The surface this binder covers is a helical face of a four helix bundle protein from Bacteroidota, where polar and charged side chains are interspersed with leucine and isoleucine. The binder is a nanobody (VHH). Its structures are computer models, and every effect on binding is predicted from those models rather than measured.

Target sequence: MRNFKKYDIWKLSHALTLNIYQITQEFPSKERFQIISQMQRAAYSIPSNISEGAGRQSDKEFNRFLQYSLGSAHELEYFILLSKDLSYIDEKTYIQIDQRINILKSKMYSLSQRLIGG

Starting nanobody: QVQLVESGGGLVQPGGRLRLSCAASGFKSPGQYVQWYRQSPGTERELVAAIVVEVGIADYGDSVKGRFTISRDNAKTTVYLEMNSLKPEDTATYYCSALYGARTYWGRGTQVTVSS

Numbering runs sequentially along each chain, without an antibody scheme. Mutated residues are always the binder's, and the partners they touch are the target's. Each candidate is built from and compared with the parent sequence, the best design so far.

## Candidate 1

Val52 in CDR2 rests on target Leu12, while Leu99 in CDR3 grazes Thr93, Gln96, Ile97 and Arg100. Is any binding penalty predicted from Val52Ile + Leu99Thr?

Result: Yes, a large one. No reliable pose emerges, so contacts cannot explain the loss, and either mutation could be responsible.

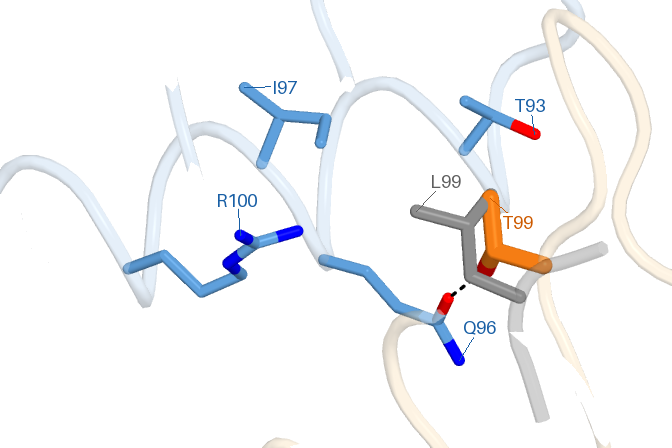
Leu99Thr beside target Thr93, Gln96, Ile97 and Arg100, with the old side chain gray, the new one orange and target residues blue. These views use one predicted model apiece and draw its polar contacts as dashes; the text counts only contacts that most of the models share.

## Candidate 2

Gln32 in CDR1 hydrogen-bonds to target Asn19 and Gln22, and Ala102 in CDR3 lies against Ile23 and Glu26. Is Gln32Phe + Ala102Pro expected to be deleterious to binding?

Result: Yes, deleterious. The binder's placement becomes uncertain. Proline may constrain the loop, but its effect cannot be separated from phenylalanine's.

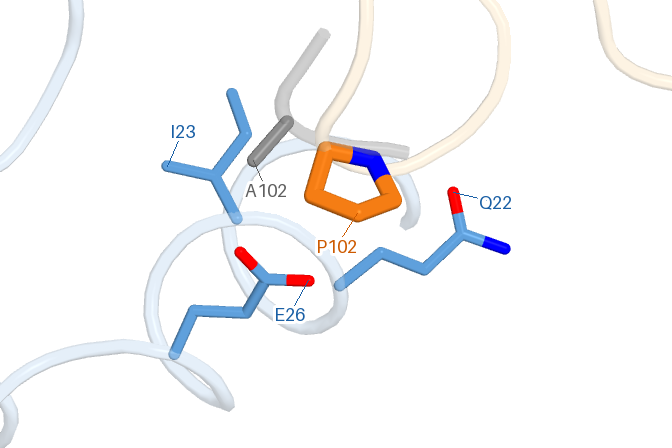
Ala102Pro near target Gln22, Ile23 and Glu26.

## Candidate 3

Ser97 in CDR3 hydrogen-bonds to target Gln96, as Gln32 does to Asn19 and Gln22. Should Gln32Ile + Ser97Arg improve, impair or maintain predicted binding?

Result: It likely impairs it greatly, leaving no dependable pose. Arginine could be too long for serine's place, though it is not tested alone.

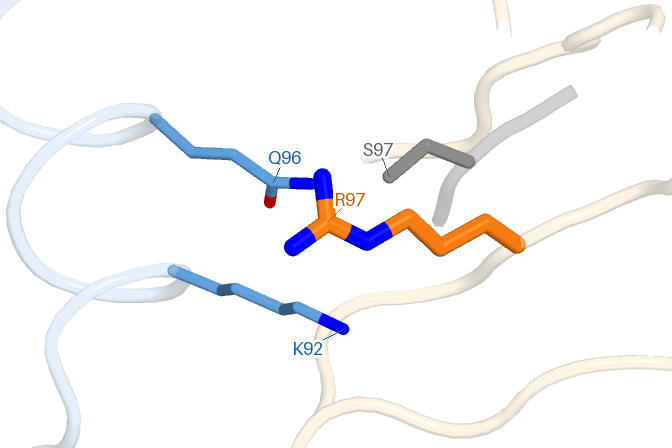
Ser97Arg near target Lys92 and Gln96.

## Candidate 4

Gln32 and Ala102 have the same partners as before, while CDR3's Ala98 and Gly101 brush target Gln96 and Ile23, respectively. Any predicted penalty from Gln32Leu + Ala98Ser + Gly101Leu + Ala102Pro?

Result: Yes, a heavy one, with no trustworthy arrangement of the chains. Replacing neighboring glycine and alanine with leucine and proline may distort CDR3.

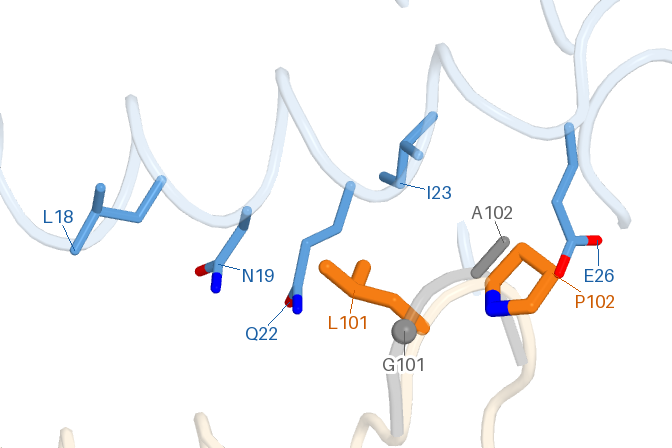
Gly101Leu and Ala102Pro near target Asn19, Gln22, Ile23 and Glu26.

## Candidate 5

Gly101 makes only glancing contact with target Ile23. Is Gly101Ser alone deleterious to modelled binding?

Result: Yes, it is. Serine skims Gln22, Ile23 and Glu26 without a firm interaction. The loop may depend on backbone angles that glycine adopts more easily.

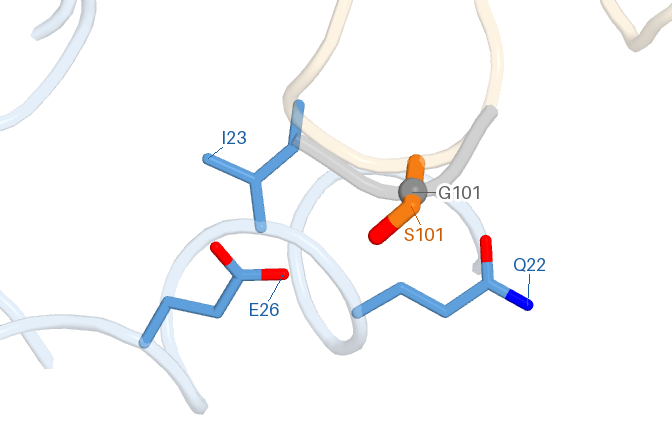
Gly101Ser beside target Gln22, Ile23 and Glu26.

## Candidate 6

Ile57 in CDR2 nestles against target Asp8, Lys11 and Leu12. What is Ile57Asp expected to do to binding?

Result: It likely impairs it, and the pose becomes unreliable. Aspartate probably sacrifices nonpolar contact with Leu12 and brings negative charge near Asp8, outweighing any attraction to Lys11.

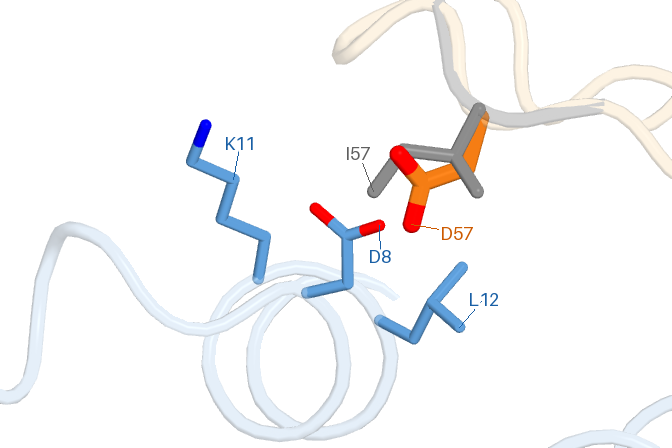
Ile57Asp, laid onto the earlier design's pose, near target Asp8, Lys11 and Leu12.

## Candidate 7

Gln32 offers its amide to target Asn19 and Gln22. Does Gln32Leu by itself carry a predicted binding penalty?

Result: None, and no bonus either, so the parent sequence stays. Leucine finds no lasting partner. Binder Ser29 now hydrogen-bonds to Gln22 and Leu99 meets Ile23, while Ala102 leaves Ile23 and Thr104 loses its packing against Lys92 and Gln96. Gln32's bonds seem replaceable, suggesting that candidate 4 suffers from its other mutations or their combination.

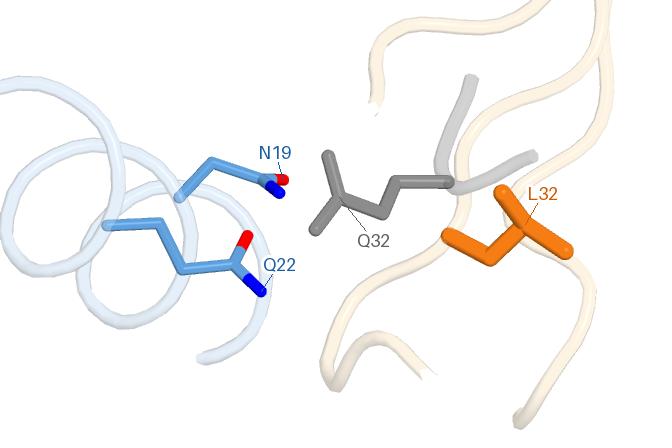
Gln32Leu near target Asn19 and Gln22.

## Candidate 8

Asp59 in CDR2 leans on target Ile103, and Ser97 hydrogen-bonds to Gln96. Is Asp59Asn + Ser97Thr predicted to harm binding?

Result: No; it is advantageous, and both mutations enter the parent sequence. Each new residue keeps its predecessor's contact, so the contacts leave the gain unexplained. Threonine may hold the hydroxyl more steadily, but neither mutation is isolated.

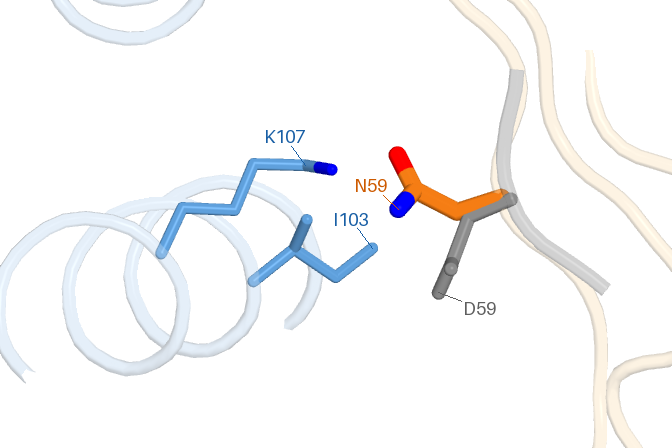
Asp59Asn beside target Ile103 and Lys107.

## Candidate 9

The methyl group of Ala102 sits against target Ile23 and Glu26. Would Ala102Trp raise, lower or maintain computed binding?

Result: It likely lowers it. Tryptophan keeps Glu26 but loses Ile23, and a new hydrogen bond from binder Thr104 to Gln96 does not compensate. The ring is probably too large to settle where alanine does.

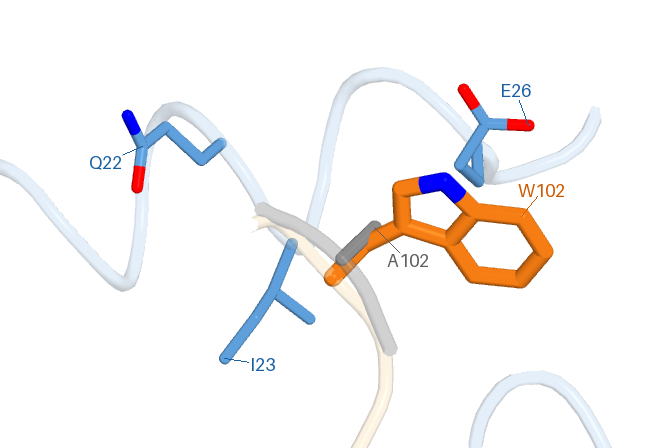
Ala102Trp near target Gln22, Ile23 and Glu26.

## Candidate 10

In this parent sequence, Gln32 only grazes target Asn19, and its CDR1 neighbor Tyr33 lies against Gln96 and Arg100. Ala98 brushes Gln96, and Ala102 meets Ile23 and Glu26. Any expected penalty from Gln32Arg + Tyr33Phe + Ala98Leu + Ala102Ser?

Result: Yes, a severe one. Without a credible pose, the cause cannot be traced to any one mutation.

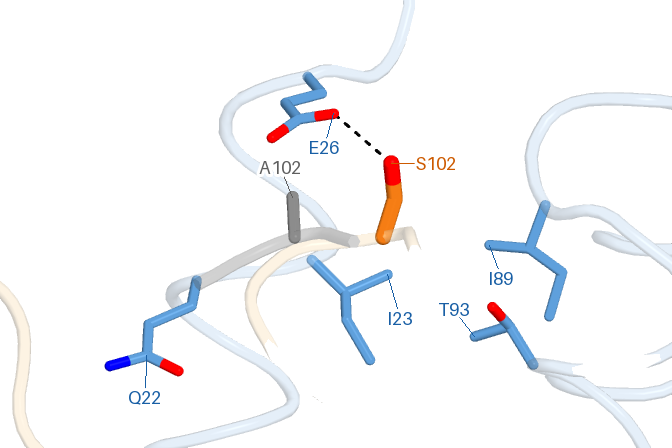
Ala102Ser near target Gln22, Ile23, Glu26, Ile89 and Thr93.

## Candidate 11

Tyr33 presses its aromatic side chain against target Gln96 and Arg100. Is Tyr33Asn deleterious to predicted binding?

Result: No; it is strongly advantageous and joins the parent sequence. Asparagine hydrogen-bonds to Gln96 while still resting against Arg100. Binder Gln35 gains a bond to Gln96's backbone, Thr97's backbone bonds to Gln96, and framework Tyr37 reaches Ile95. A small amide probably suits these polar partners better than a ring and lets its neighbors approach more closely.

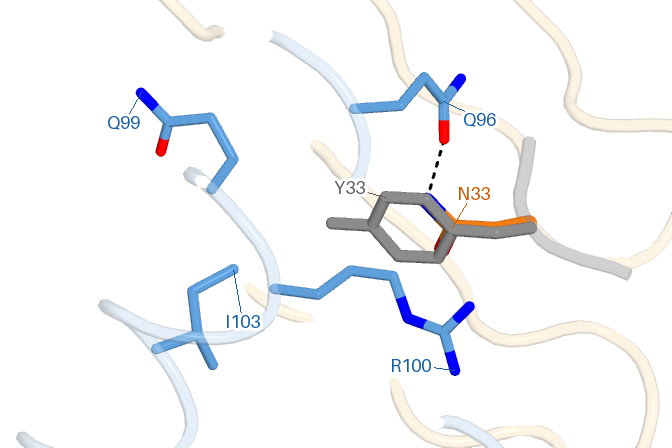
Tyr33Asn among target Gln96, Gln99, Arg100 and Ile103.

## Candidate 12

Gly31 in CDR1 and Tyr100 in CDR3 have no consistent partners, Asn59 contacts target Ile103, and Ala98 skims Gln96. How should Gly31Leu + Asn59Asp + Ala98His + Tyr100Ser affect modelled binding?

Result: It likely improves it, and all four are carried forward. The restored Asp59 keeps Ile103 and forms a salt bridge with Lys107. Leu31 and Ser100 have no stable contact, and His98 merely grazes Gln96. Binder Asn33's backbone bonds to Gln96 and Leu99 settles against Gln96 and Ile97, while Gln32 loses its bonds to Asn19 and Gln22. The charge pair may help, but no single mutation can be credited.

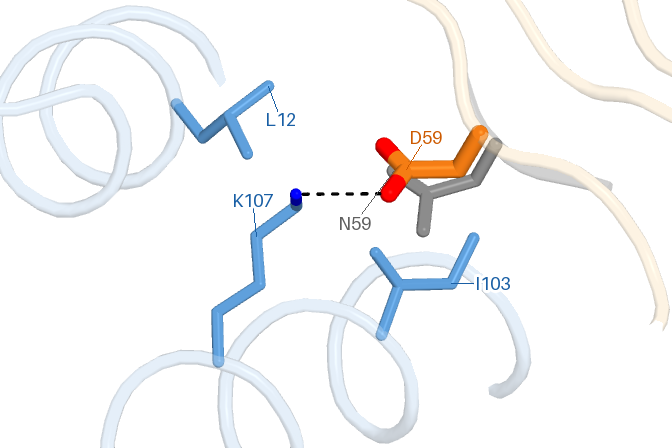
Asn59Asp near target Leu12, Ile103 and Lys107.

## Candidate 13

Thr97 hydrogen-bonds to target Gln96. Is a binding penalty predicted from Thr97Asp?

Result: Yes, a large one. Aspartate loses that bond and only brushes Lys92 and Gln96, while binder Thr104 stops packing against Thr93. The site seems to prefer a small neutral hydroxyl to a charge left without a firm partner.

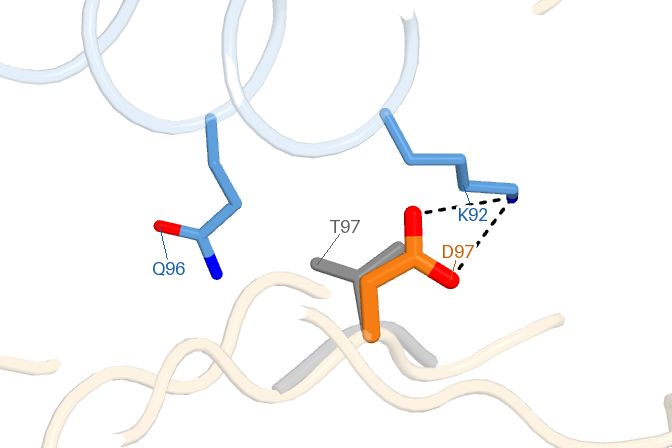
Thr97Asp beside target Lys92 and Gln96.

## Candidate 14

In CDR1, Gln32 grazes target Asn19 and Gln22, and Val34 grazes Gln96. Asp59 engages Ile103 and Lys107, and Ala102 meets Ile23 and Glu26. Is Gln32Arg + Val34Thr + Asp59Leu + Ala102Asn expected to hurt binding?

Result: Yes, greatly. Arg32 bonds to Gln22, and Asn102 keeps alanine's partners while bonding to Tyr88's backbone and, through its own backbone, to Thr93. However, Thr34 has no lasting contact, and Leu59 trades Ile103 and the salt bridge for Leu12. Binder Asn33 loses its bond to Asn19, and Gln35 loses Gln99 and Gln96's backbone. Despite further new contacts, these losses plausibly dominate.

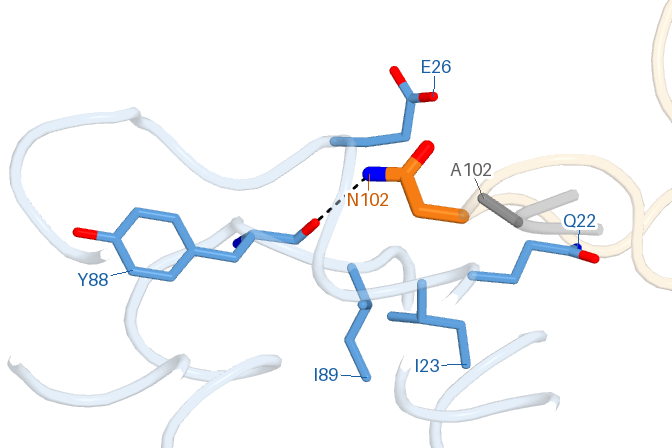
Ala102Asn among target Gln22, Ile23, Glu26, Tyr88 and Ile89.

## Candidate 15

Val34 brushes target Gln96, Asp59 holds Ile103 and Lys107, and Thr97 bonds to Gln96. Thr104 in CDR3 lies against Lys92, Thr93 and Gln96, hydrogen-bonding to Thr93. Would Val34Pro + Asp59Glu + Thr97Ala + Thr104Asn improve, impair or maintain predicted binding?

Result: It likely impairs it severely, and no convincing pose forms. Losing the threonine hydroxyls could matter, as could proline's disruption of the backbone.

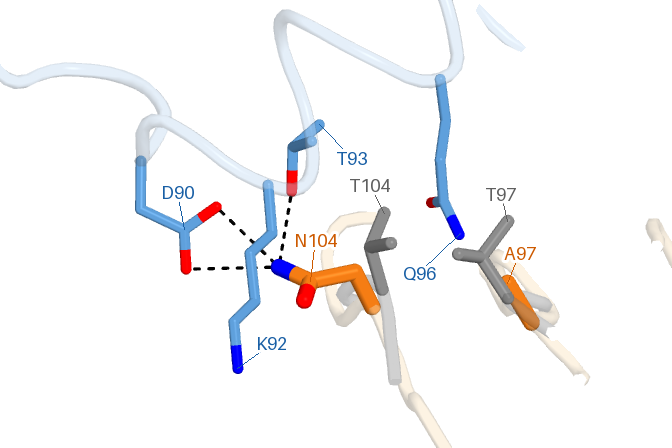
Thr97Ala and Thr104Asn near target Asp90, Lys92, Thr93 and Gln96.

## Candidate 16

Ser29 in CDR1 has no regular contact with the target. Any computed binding penalty from Ser29Gly?

Result: None, and no benefit either, so serine stays. Glycine also lacks a partner, which probably explains why the mutation matters so little.

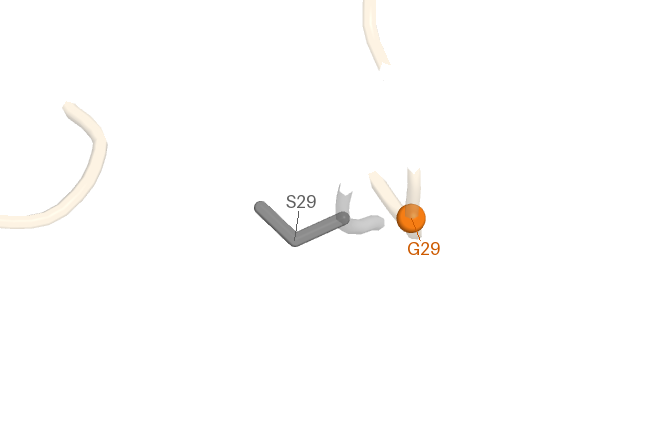
Ser29Gly, with no target residue close enough to be drawn.

## Candidate 17

Asn33 now hydrogen-bonds to target Asn19 and Arg100, rests on Arg100, and bonds to Gln96 through its backbone. Ala102 contacts Ile23 and Glu26. Is Asn33Tyr + Ala102Val deleterious to predicted binding?

Result: Yes, highly deleterious, with no reliable pose. Restoring tyrosine reverses candidate 11's mutation and probably contributes, while valine's share is unknown.

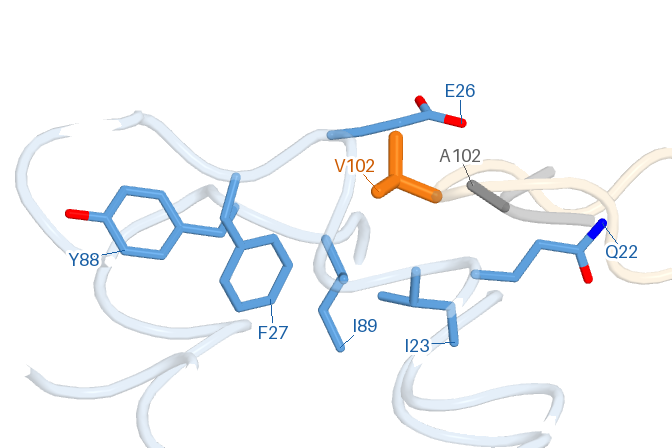
Ala102Val near target Gln22, Ile23, Glu26, Phe27, Tyr88 and Ile89.

## What the target wants

The best design is candidate 12, carrying Gly31Leu + Tyr33Asn + Ser97Thr + Ala98His + Tyr100Ser. It has a confidently modelled interface and is predicted to bind far better than the start.

Final nanobody: QVQLVESGGGLVQPGGRLRLSCAASGFKSPLQNVQWYRQSPGTERELVAAIVVEVGIADYGDSVKGRFTISRDNAKTTVYLEMNSLKPEDTATYYCTHLSGARTYWGRGTQVTVSS

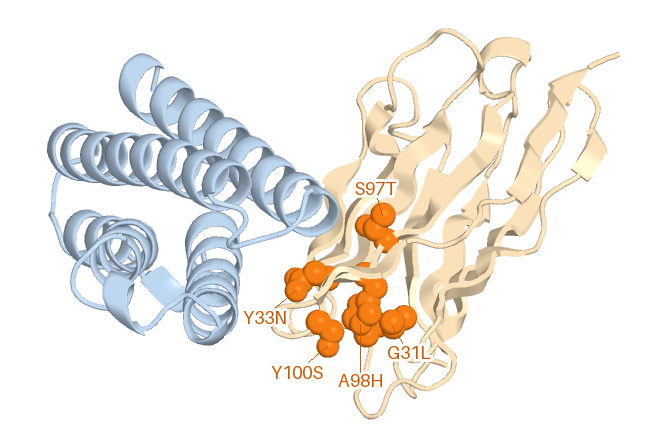
The final complex, with the target pale blue, the binder pale orange and side chains that differ from the start as orange spheres.

The predictions favor compact, neutral hydrogen-bonding side chains around target Gln96: asparagine at binder position 33, glutamine at 35, and threonines at 97 and 104. Asn33, which also engages Asn19 and Arg100, has the clearest support.

Around this polar center, the favored design places Val52 and Ile57 against target Leu12, Leu99 against Ile97, and a small Ala102 against Ile23. Its framework residues Tyr37, Arg45 and Trp106 cover Ile95. Binder Asp59 pairs with Lys107 and Arg103 with Glu26, though neither salt bridge is tested alone. Binder positions 29 and 32 appear more forgiving.

The predictions disfavor tyrosine at binder position 33, aspartate at 57 or 97, serine in place of Gly101, and tryptophan at 102.